Designing a minibinder against a Streptomyces immunity protein

The surface this binder covers is a mostly helical patch on a contact-dependent growth inhibition system immunity protein from Streptomyces. Leucines run through its middle, with arginines and an aspartate around the rim and a proline-containing loop at one end.

The target sequence: MTRSPNRDRCLEELERDCWPVPPADATRLVATAHALRRRPIGELTAEDMRLLIGQDIALPYLLPLALKVLRDNPMAEGDMLRG

The starting design, a 94-residue minibinder: GKKIEIDKNTIRRAFIKFFKKFGLPDSDDFDFLFSLAFTKEDGKYRFSPKNLSKEAAALLSDFFDVFFRSAEKEEGLSVLVESFRKAFKEYLKQ

Predicted starting complex, target first:
């Protein structure tokens, strides 16, 4: 089975909330969060999700994704390879 | 790791409300998530996240931080939430 169709959608679409352009004095973190909201959710890395969760962005969509990541592969990847 | 004495049933009830608030699919995920962060020793719980990848540990901490903020709004949970938050801050500074 291929990826779920929802993984091709971005958070901006899922939330139905188009954010205004970031302020000119926005930090890199804020600017990155805006950009990440437009990426397909299937492309978000754990670091991307942490950035958004830490900013209280899109929690109803990101918390289920975070849970899936934790269920799928919570252990250190080196443990599988022994090193 | 610091030892935290926690009433698991109180935390579980708060977690179930949190899951429903965000539309999460399975309240049984509490037992799973709880097991990632705590070990049971002599009927008490110890904050002891082990063998997690750096990304998983950090993500788990962020997940619980959202839970703690939500749970602070529930009466009777503020003391317990503070204990959890303190344990995670200490863990992340290691």
């Amino acid at each position: 089975m291929t990826r779920s169709p929802n993984r091709d959608r971005c958070l901006e679409e899922l939330e139905r909330d188009c954010w205004p352009v970031p302020p000119a004095d926005a930090t890199r973190l804020v600017a990155t969060a805006h950009a990440l909201r437009r990426r397909p959710i299937g492309e978000l890395t754990a670091e991307d999700m942490r950035l958004l969760i830490g900013q209280d962005i899109a929690l109803p969509y990101l918390l289920p994704l975070a849970l899936k990541v934790l269920r799928d592969n919570p252990m250190a990847e080196g443990d599988m390879l022994r090193g | 790791g610091k030892k935290i004495e926690i009433d698991k049933n109180t935390i579980r009830r708060a977690f179930i409300k949190f899951f429903k608030k965000f539309g999460l699919p399975d309240s049984d995920d509490f037992d799973f998530l709880f097991s990632l962060a705590f070990t049971k020793e002599d009927g008490k719980y110890r904050f002891s996240p082990k063998n997690l990848s750096k990304e998983a540990a950090a993500l788990l901490s962020d997940f619980f931080d959202v839970f703690f903020r939500s749970a602070e709004k529930e009466e009777g949970l503020s003391v317990l939430v503070e204990s959890f938050r303190k344990a995670f801050k200490e863990y992340l500074k290691q």

Every structure and binding outcome here is a computational prediction, not a measurement. At each step a script edits the working design, the best binder so far, and the result is compared with it. Edits are always to the binder, and the residues they touch belong to the target.

The first step makes Leu36Ala and Ser61Leu. Leu36, in the binder's second helix, rests on target Leu70, while Ser61, in the third, has no lasting contact. The predicted binding call is no real change, so the starting design stays. Neither new side chain holds on to the target, which suggests that Leu36's contact is dispensable.

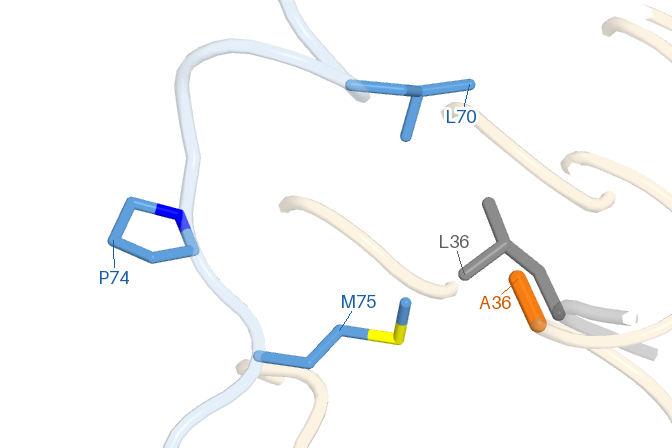
Leu36Ala near target Leu70, Pro74 and Met75, with the old side chain gray, the new one orange and target residues blue. In every panel, a dashed line is a polar contact in that particular model; some don't hold up in repeat predictions, and the text doesn't count them.

Next come Phe32Ile and Asp62Ser. Phe32 lies across target Leu67, Leu70 and Arg71, and Asp62 forms a salt bridge with target Arg50. As for the predicted consequences, binding holds, and the pair is set aside. Ile32 falls out of contact, but Ser62 meets target Arg50 and Ile53, and binder Leu59 reaches target Ala46 and Met49. The new packing may offset what is lost.

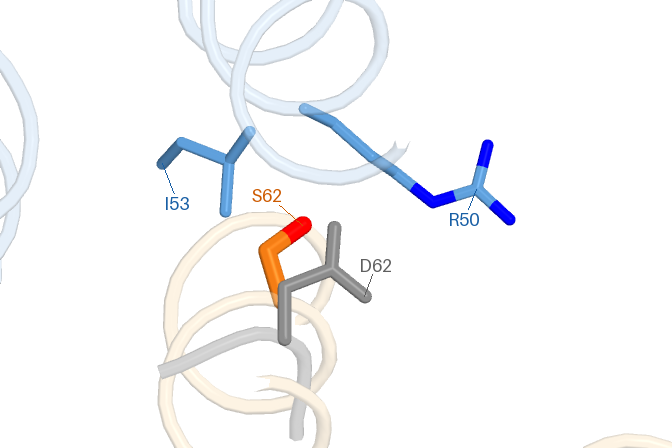
Asp62Ser with target Arg50 and Ile53.

The third step pairs Phe22Asn with Val81Ile. Phe22, in the first helix, covers target Leu59, Pro60 and Leu63, while Val81, in the fourth, is off the interface. Grafting these onto the working design improves its predicted grip, and both are carried forward. Asn22 touches only target Leu59, and Ile81 makes no steady contact. Elsewhere, binder Asp28 gains a salt bridge to target Arg71 and binder Val66 meets target Ile53. The binder may be seating itself better, though neither edit can be credited alone.

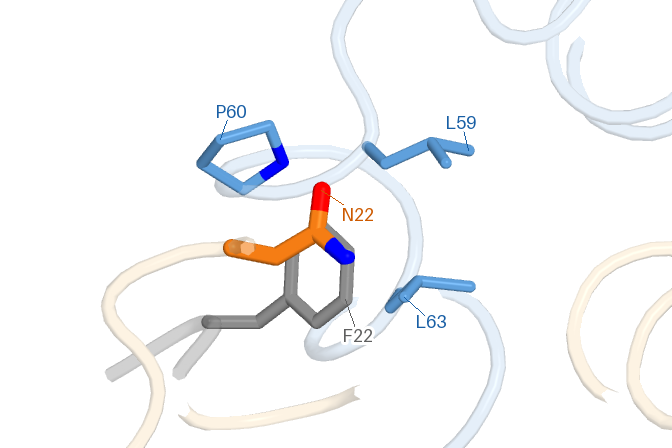
Phe22Asn beside target Leu59, Pro60 and Leu63.

Asp62Asn and Arg69Gly both alter the third helix. Asp62 pairs with target Arg50, while Arg69 bridges to target Asp56 and hydrogen-bonds to the backbone of target Gly54. Basically, the edits push predicted binding downward, and they are dropped. Asn62 still touches Arg50, but Gly69 loses contact. Since serine was tolerated at 62, the likelier cost is at 69, where glycine removes the polar anchor and may also weaken the helix.

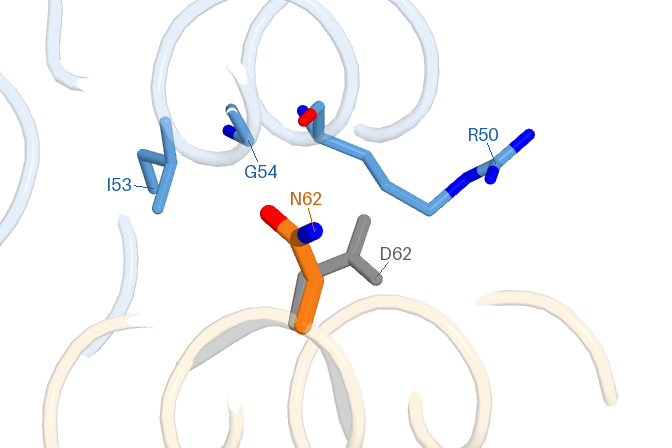
Asp62Asn with target Arg50, Ile53 and Gly54.

Then come Leu52Ala and Ala58Tyr. Leu52, in a binder loop, leans on target Pro74, and Ala58 sits against target Arg50. Predicted binding with these edits worsens, so neither is kept. Tyr58 stays on Arg50 and adds a hydrogen bond through its backbone, but Ala52 only grazes target Met75 and Ala76. The backbone hydrogen bond from binder Ser53 to target Pro74 also disappears, so the loop may need a bulkier residue at 52 to stay in place.

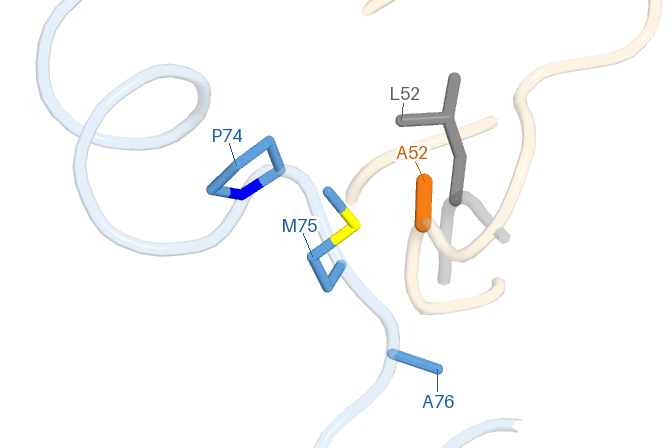
Leu52Ala beside target Pro74, Met75 and Ala76.

Step six tries Asn22Gln and Asp29Tyr. Asn22 touches target Leu59, while Asp29, in the second helix, meets target Leu67 and pairs with target Arg71. The computed binding call is a loss, and the working design stands. Gln22 and Tyr29 keep the leucine contacts, but Arg71 loses its salt bridges to both binder positions 28 and 29. That missing charge pairing is the likely cause.

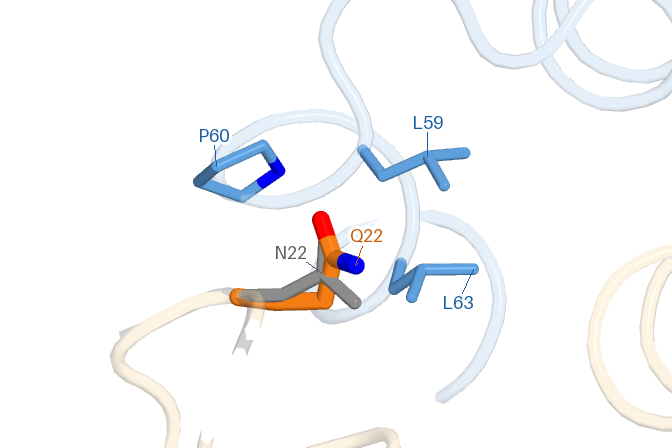
Asn22Gln near target Leu59, Pro60 and Leu63.

Asp29Tyr is next combined with Phe32Ile and Asp62Ser. Asp29 and Asp62 pair with target Arg71 and Arg50 respectively, and Phe32 now rests on target Leu70 and Arg71. The modelled consequence is that binding worsens, and the set is discarded. Both salt bridges go, leaving Tyr29 on target Leu67, Ile32 on Arg71, and Ser62 on Arg50 and Ile53. The edits at 32 and 62 were neutral together on the starting design, so suspicion falls on Asp29Tyr.

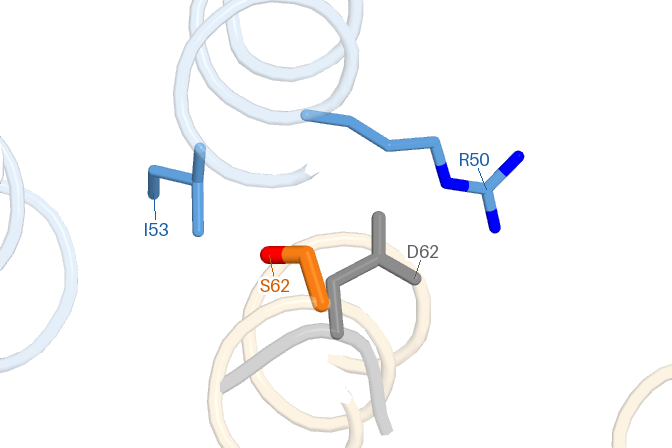
Asp62Ser against target Arg50 and Ile53.

Asp28Glu and Leu59Phe follow. Asp28 reaches from a loop to target Arg71, and binder Leu59, in the third helix, nestles among target Arg50, Ala66, Val69 and Leu70. Grafting them on loosens the predicted grip, so they are dropped. Phe59 extends to target Ala46 and Met49, while Glu28 hardly reaches Arg71. The longer acid may be misplaced, or the ring may crowd its pocket. Broader contact need not mean a better fit.

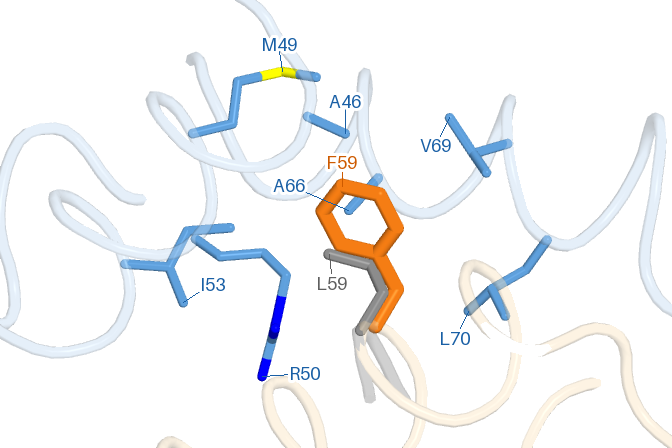
Leu59Phe among target Ala46, Met49, Arg50, Ala66, Val69 and Leu70.

Step nine makes Leu33Met and Leu59Ala. Leu33 lies on target Leu67, and binder Leu59 fills the pocket between target Arg50 and Leu70. In essence, the pair pushes expected binding downward and is left behind. Met33 preserves its contact, but Ala59 retains only Leu70, and neighboring residues on the third helix lose contacts too. An underfilled hydrophobic pocket is the most plausible reason.

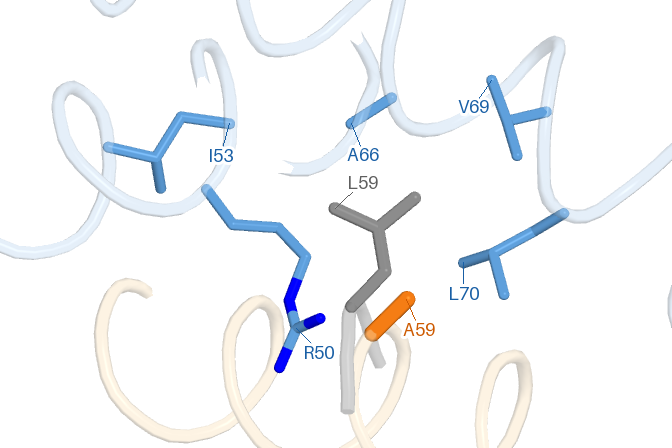
Leu59Ala with target Arg50, Ala66, Val69 and Leu70.

Ser53Phe is then paired with Arg69Val. Loop residue Ser53 makes a backbone hydrogen bond with target Pro74, and Arg69 holds target Gly54 and Asp56. Predicted binding worsens sharply, and neither edit stays. Phe53 keeps the backbone bond and adds packing on target Asn73, Met75 and Ala76, whereas Val69 loses touch with the target. As with glycine, losing the arginine probably matters, though the bulky Phe53 may share the blame.

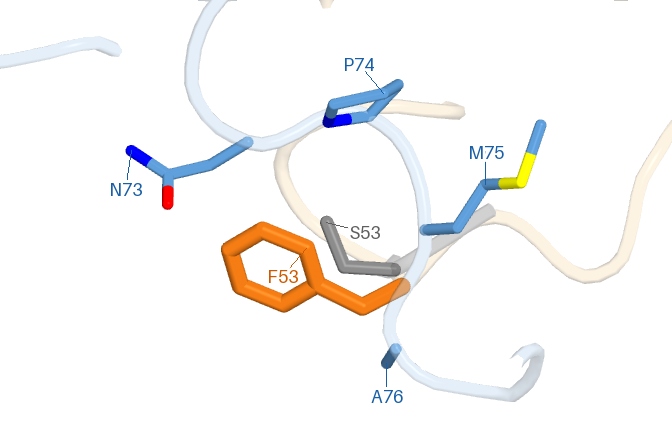
Ser53Phe beside target Asn73, Pro74, Met75 and Ala76.

Step eleven combines Asp29Tyr, Leu60Ala and Asp62Ser. The aspartates pair with target Arg71 and Arg50, and Leu60, in the third helix, touches target Leu70. The predicted call is a loss, so the working design is unchanged. Tyr29 lies against target Leu67 and Arg71, Ala60 still meets Leu70, and Ser62 meets Arg50 and Ile53. Every variant with Tyr29 has fared worse, suggesting that packing against Arg71 cannot replace pairing with its charge.

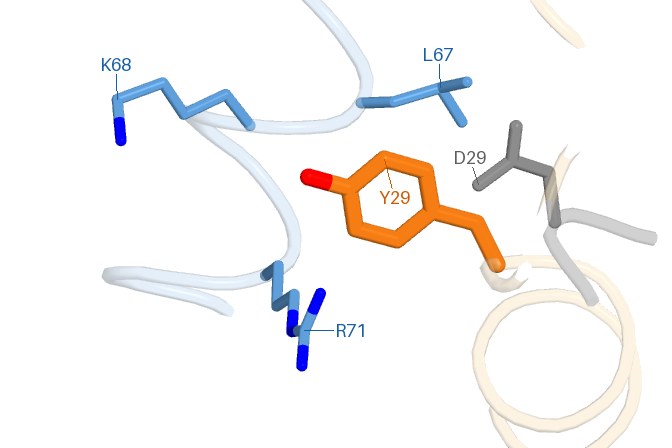
Asp29Tyr with target Leu67, Lys68 and Arg71.

Next are Ile11Leu and Phe63Ile. Ile11, in the first helix, has no stable target contact, while Phe63, in the third, lies on target Leu63, Ala66 and Leu67. The computed consequence is that binding improves, and both join the working design. Leu11 stays off the interface and Ile63 gives up Leu67, but binder Phe18, Phe19 and Phe32 now reach target Leu59, Leu63 and Leu67 respectively. A smaller hydrophobic residue at 63 may let its neighbors close in, although Leu11 could also contribute from within the fold.

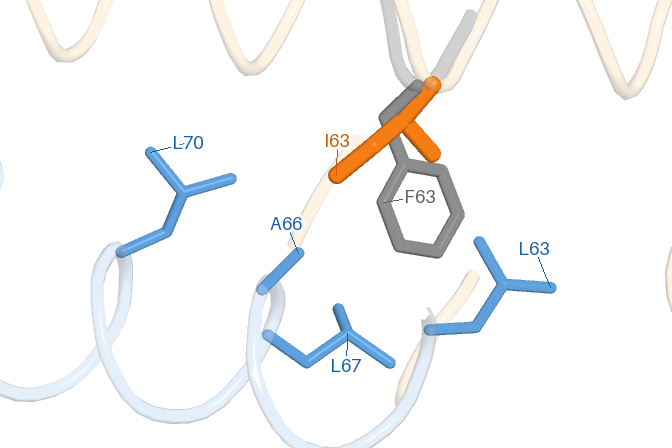
Phe63Ile against target Leu63, Ala66, Leu67 and Leu70.

Ala56Ile and Leu59Lys come next, both in the third helix. Ala56 touches target Pro74, and binder Leu59 occupies its pocket by target Ala66, Val69 and Leu70. Grafting these on greatly loosens the predicted grip, and they are discarded. Ile56 only brushes target Leu70 and Asn73, and Lys59 keeps just Val69. A positive charge is probably costly in a greasy pocket bordered by target Arg50.

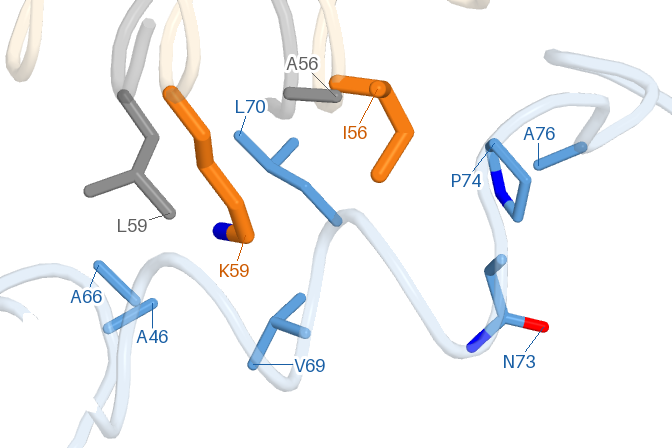
Leu59Lys and Ala56Ile near target Ala46, Val69, Leu70, Asn73 and Pro74.

Step fourteen makes Asp28Gln and Ser53Gln. Asp28 pairs with target Arg71, while Ser53 bonds to the backbone of target Pro74 and touches target Ala76. Basically, this pushes modelled binding downward, so neither is kept. Gln53 adds hydrogen bonds to target Asn73 and Met75, but the uncharged Gln28 scarcely meets Arg71. The new bonds may be too exposed to water to repay the lost salt bridge.

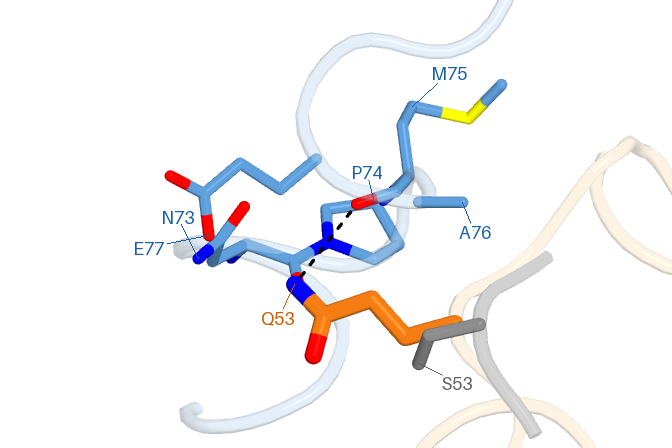
Ser53Gln along target Asn73, Pro74, Met75 and Ala76.

Lys50Arg, Ala56Leu and Ile63Asp arrive together. Lys50 sits in a loop without steady target contact, Ala56 touches target Pro74, and Ile63 rests on target Leu63 and Ala66. Predicted binding worsens greatly, and the set is dropped. The complex cannot be modelled with confidence, so there are no new contacts to read. On chemical grounds the main suspect is Asp63, which would bury a charge against a hydrophobic surface.

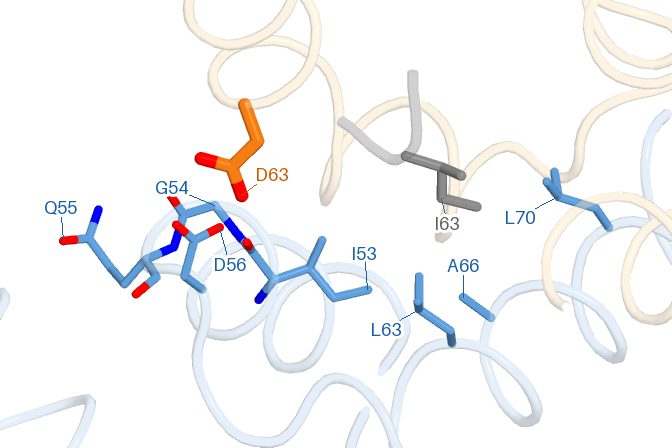
Ile63Asp laid onto the working design's pose, near target Ile53, Leu63, Ala66 and Leu70.

Then come Leu24Ile, Leu52Ile and Leu60His. Loop residue Leu24 covers target Pro60, Leu63 and Pro64, Leu52 leans on target Pro74, and Leu60 meets target Leu70. The expected binding call is essentially no change, and the working design stays. Ile24 and His60 keep the same partners, while Ile52 shifts to target Met75. These sites seem to tolerate substitutes of similar bulk.

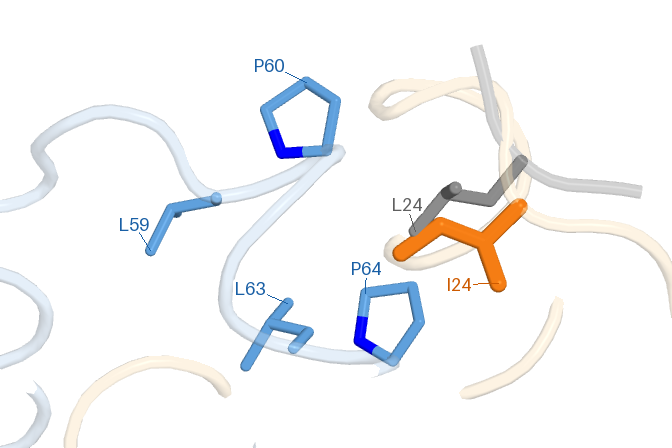
Leu24Ile beside target Leu59, Pro60, Leu63 and Pro64.

Step seventeen makes Ala56Leu, Ser61Leu and Asp62Ser. Ala56 touches target Pro74, Ser61 has no lasting contact, and Asp62 pairs with target Arg50. The predicted consequence is that binding improves, and all three are carried forward. Leu56 settles on target Leu70 and Asn73, Leu61 stays off the interface, and Ser62 touches Arg50 without a salt bridge. Binder Leu59 reaches target Ala46 and Met49. Better hydrophobic packing probably explains the gain, though no edit is isolated. Leu56's presence here also points to its partners as the cause of the large loss in step fifteen.

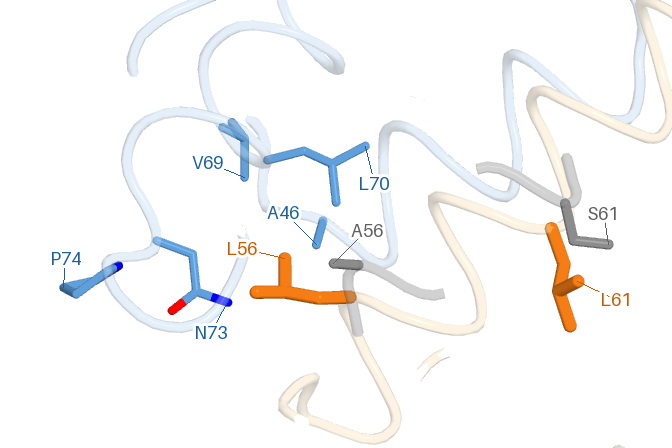
Ala56Leu and Ser61Leu with target Ala46, Val69, Leu70, Asn73 and Pro74.

Asp28Glu is then tried with Glu41Lys. Asp28 bridges to target Arg71, while Glu41, on a strand, is off the interface. Grafting them on loosens the predicted grip, so they are not kept. Lys41 makes no steady contact, and Glu28 again barely reaches Arg71. The repeat suggests that this bridge depends on side-chain length as well as charge.

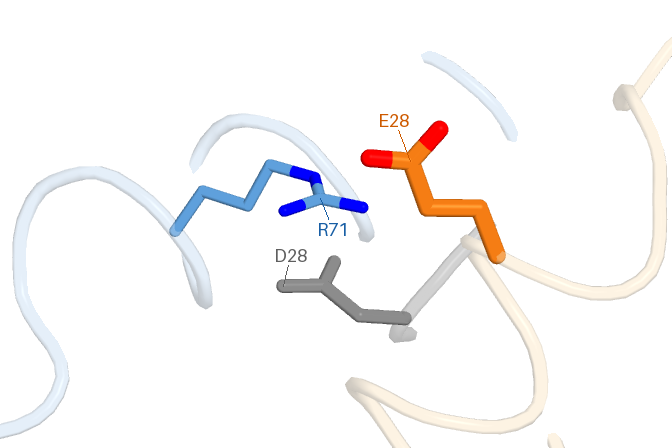
Asp28Glu beside target Arg71.

The best design overall comes from step seventeen and carries Ile11Leu, Phe22Asn, Ala56Leu, Ser61Leu, Asp62Ser, Phe63Ile and Val81Ile. It is predicted to bind far better than the start, with a confidently modelled interface.

Its sequence: GKKIEIDKNTLRRAFIKFFKKNGLPDSDDFDFLFSLAFTKEDGKYRFSPKNLSKELAALLLSIFDVFFRSAEKEEGLSVLIESFRKAFKEYLKQ

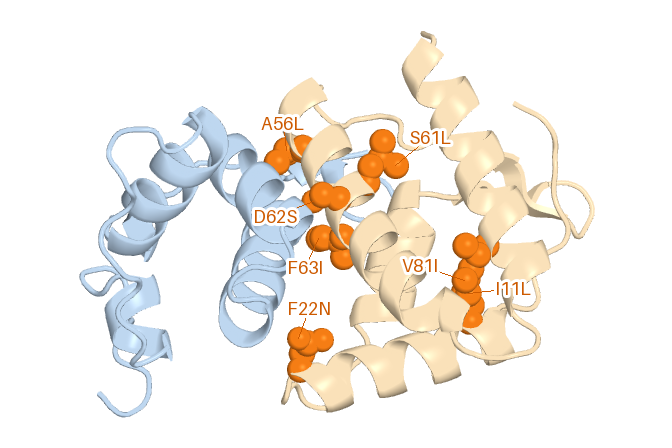
The whole final complex, with the target pale blue, the binder pale orange and side chains that differ from the start as orange spheres.

For this target, the predictions favor a hydrophobic center of moderate bulk. Binder Leu59 fills the pocket formed by target Ala46, Met49, Arg50, Ala66 and Val69, flanked by binder Leu56 on target Leu70 and binder Ile63 on target Leu63. The binder's Phe18, Phe19, Leu24, Phe32 and Leu33 cover more of the leucine-rich stretch, while a small polar residue serves at binder position 22.

At the rim, the predictions favor binder aspartates at 28 and 29 facing target Arg71, and binder Arg69 facing target Gly54 and Asp56. Target Arg50 appears not to need an acidic partner, since serine serves at binder position 62. Because the edits came in groups, these preferences are inferences. The changes to avoid in the binder are a charge at 59 or 63, a shrunken or aromatic residue at 59, alanine at 52, and any trade of the Arg71 or Asp56 salt bridges for extra contacts elsewhere.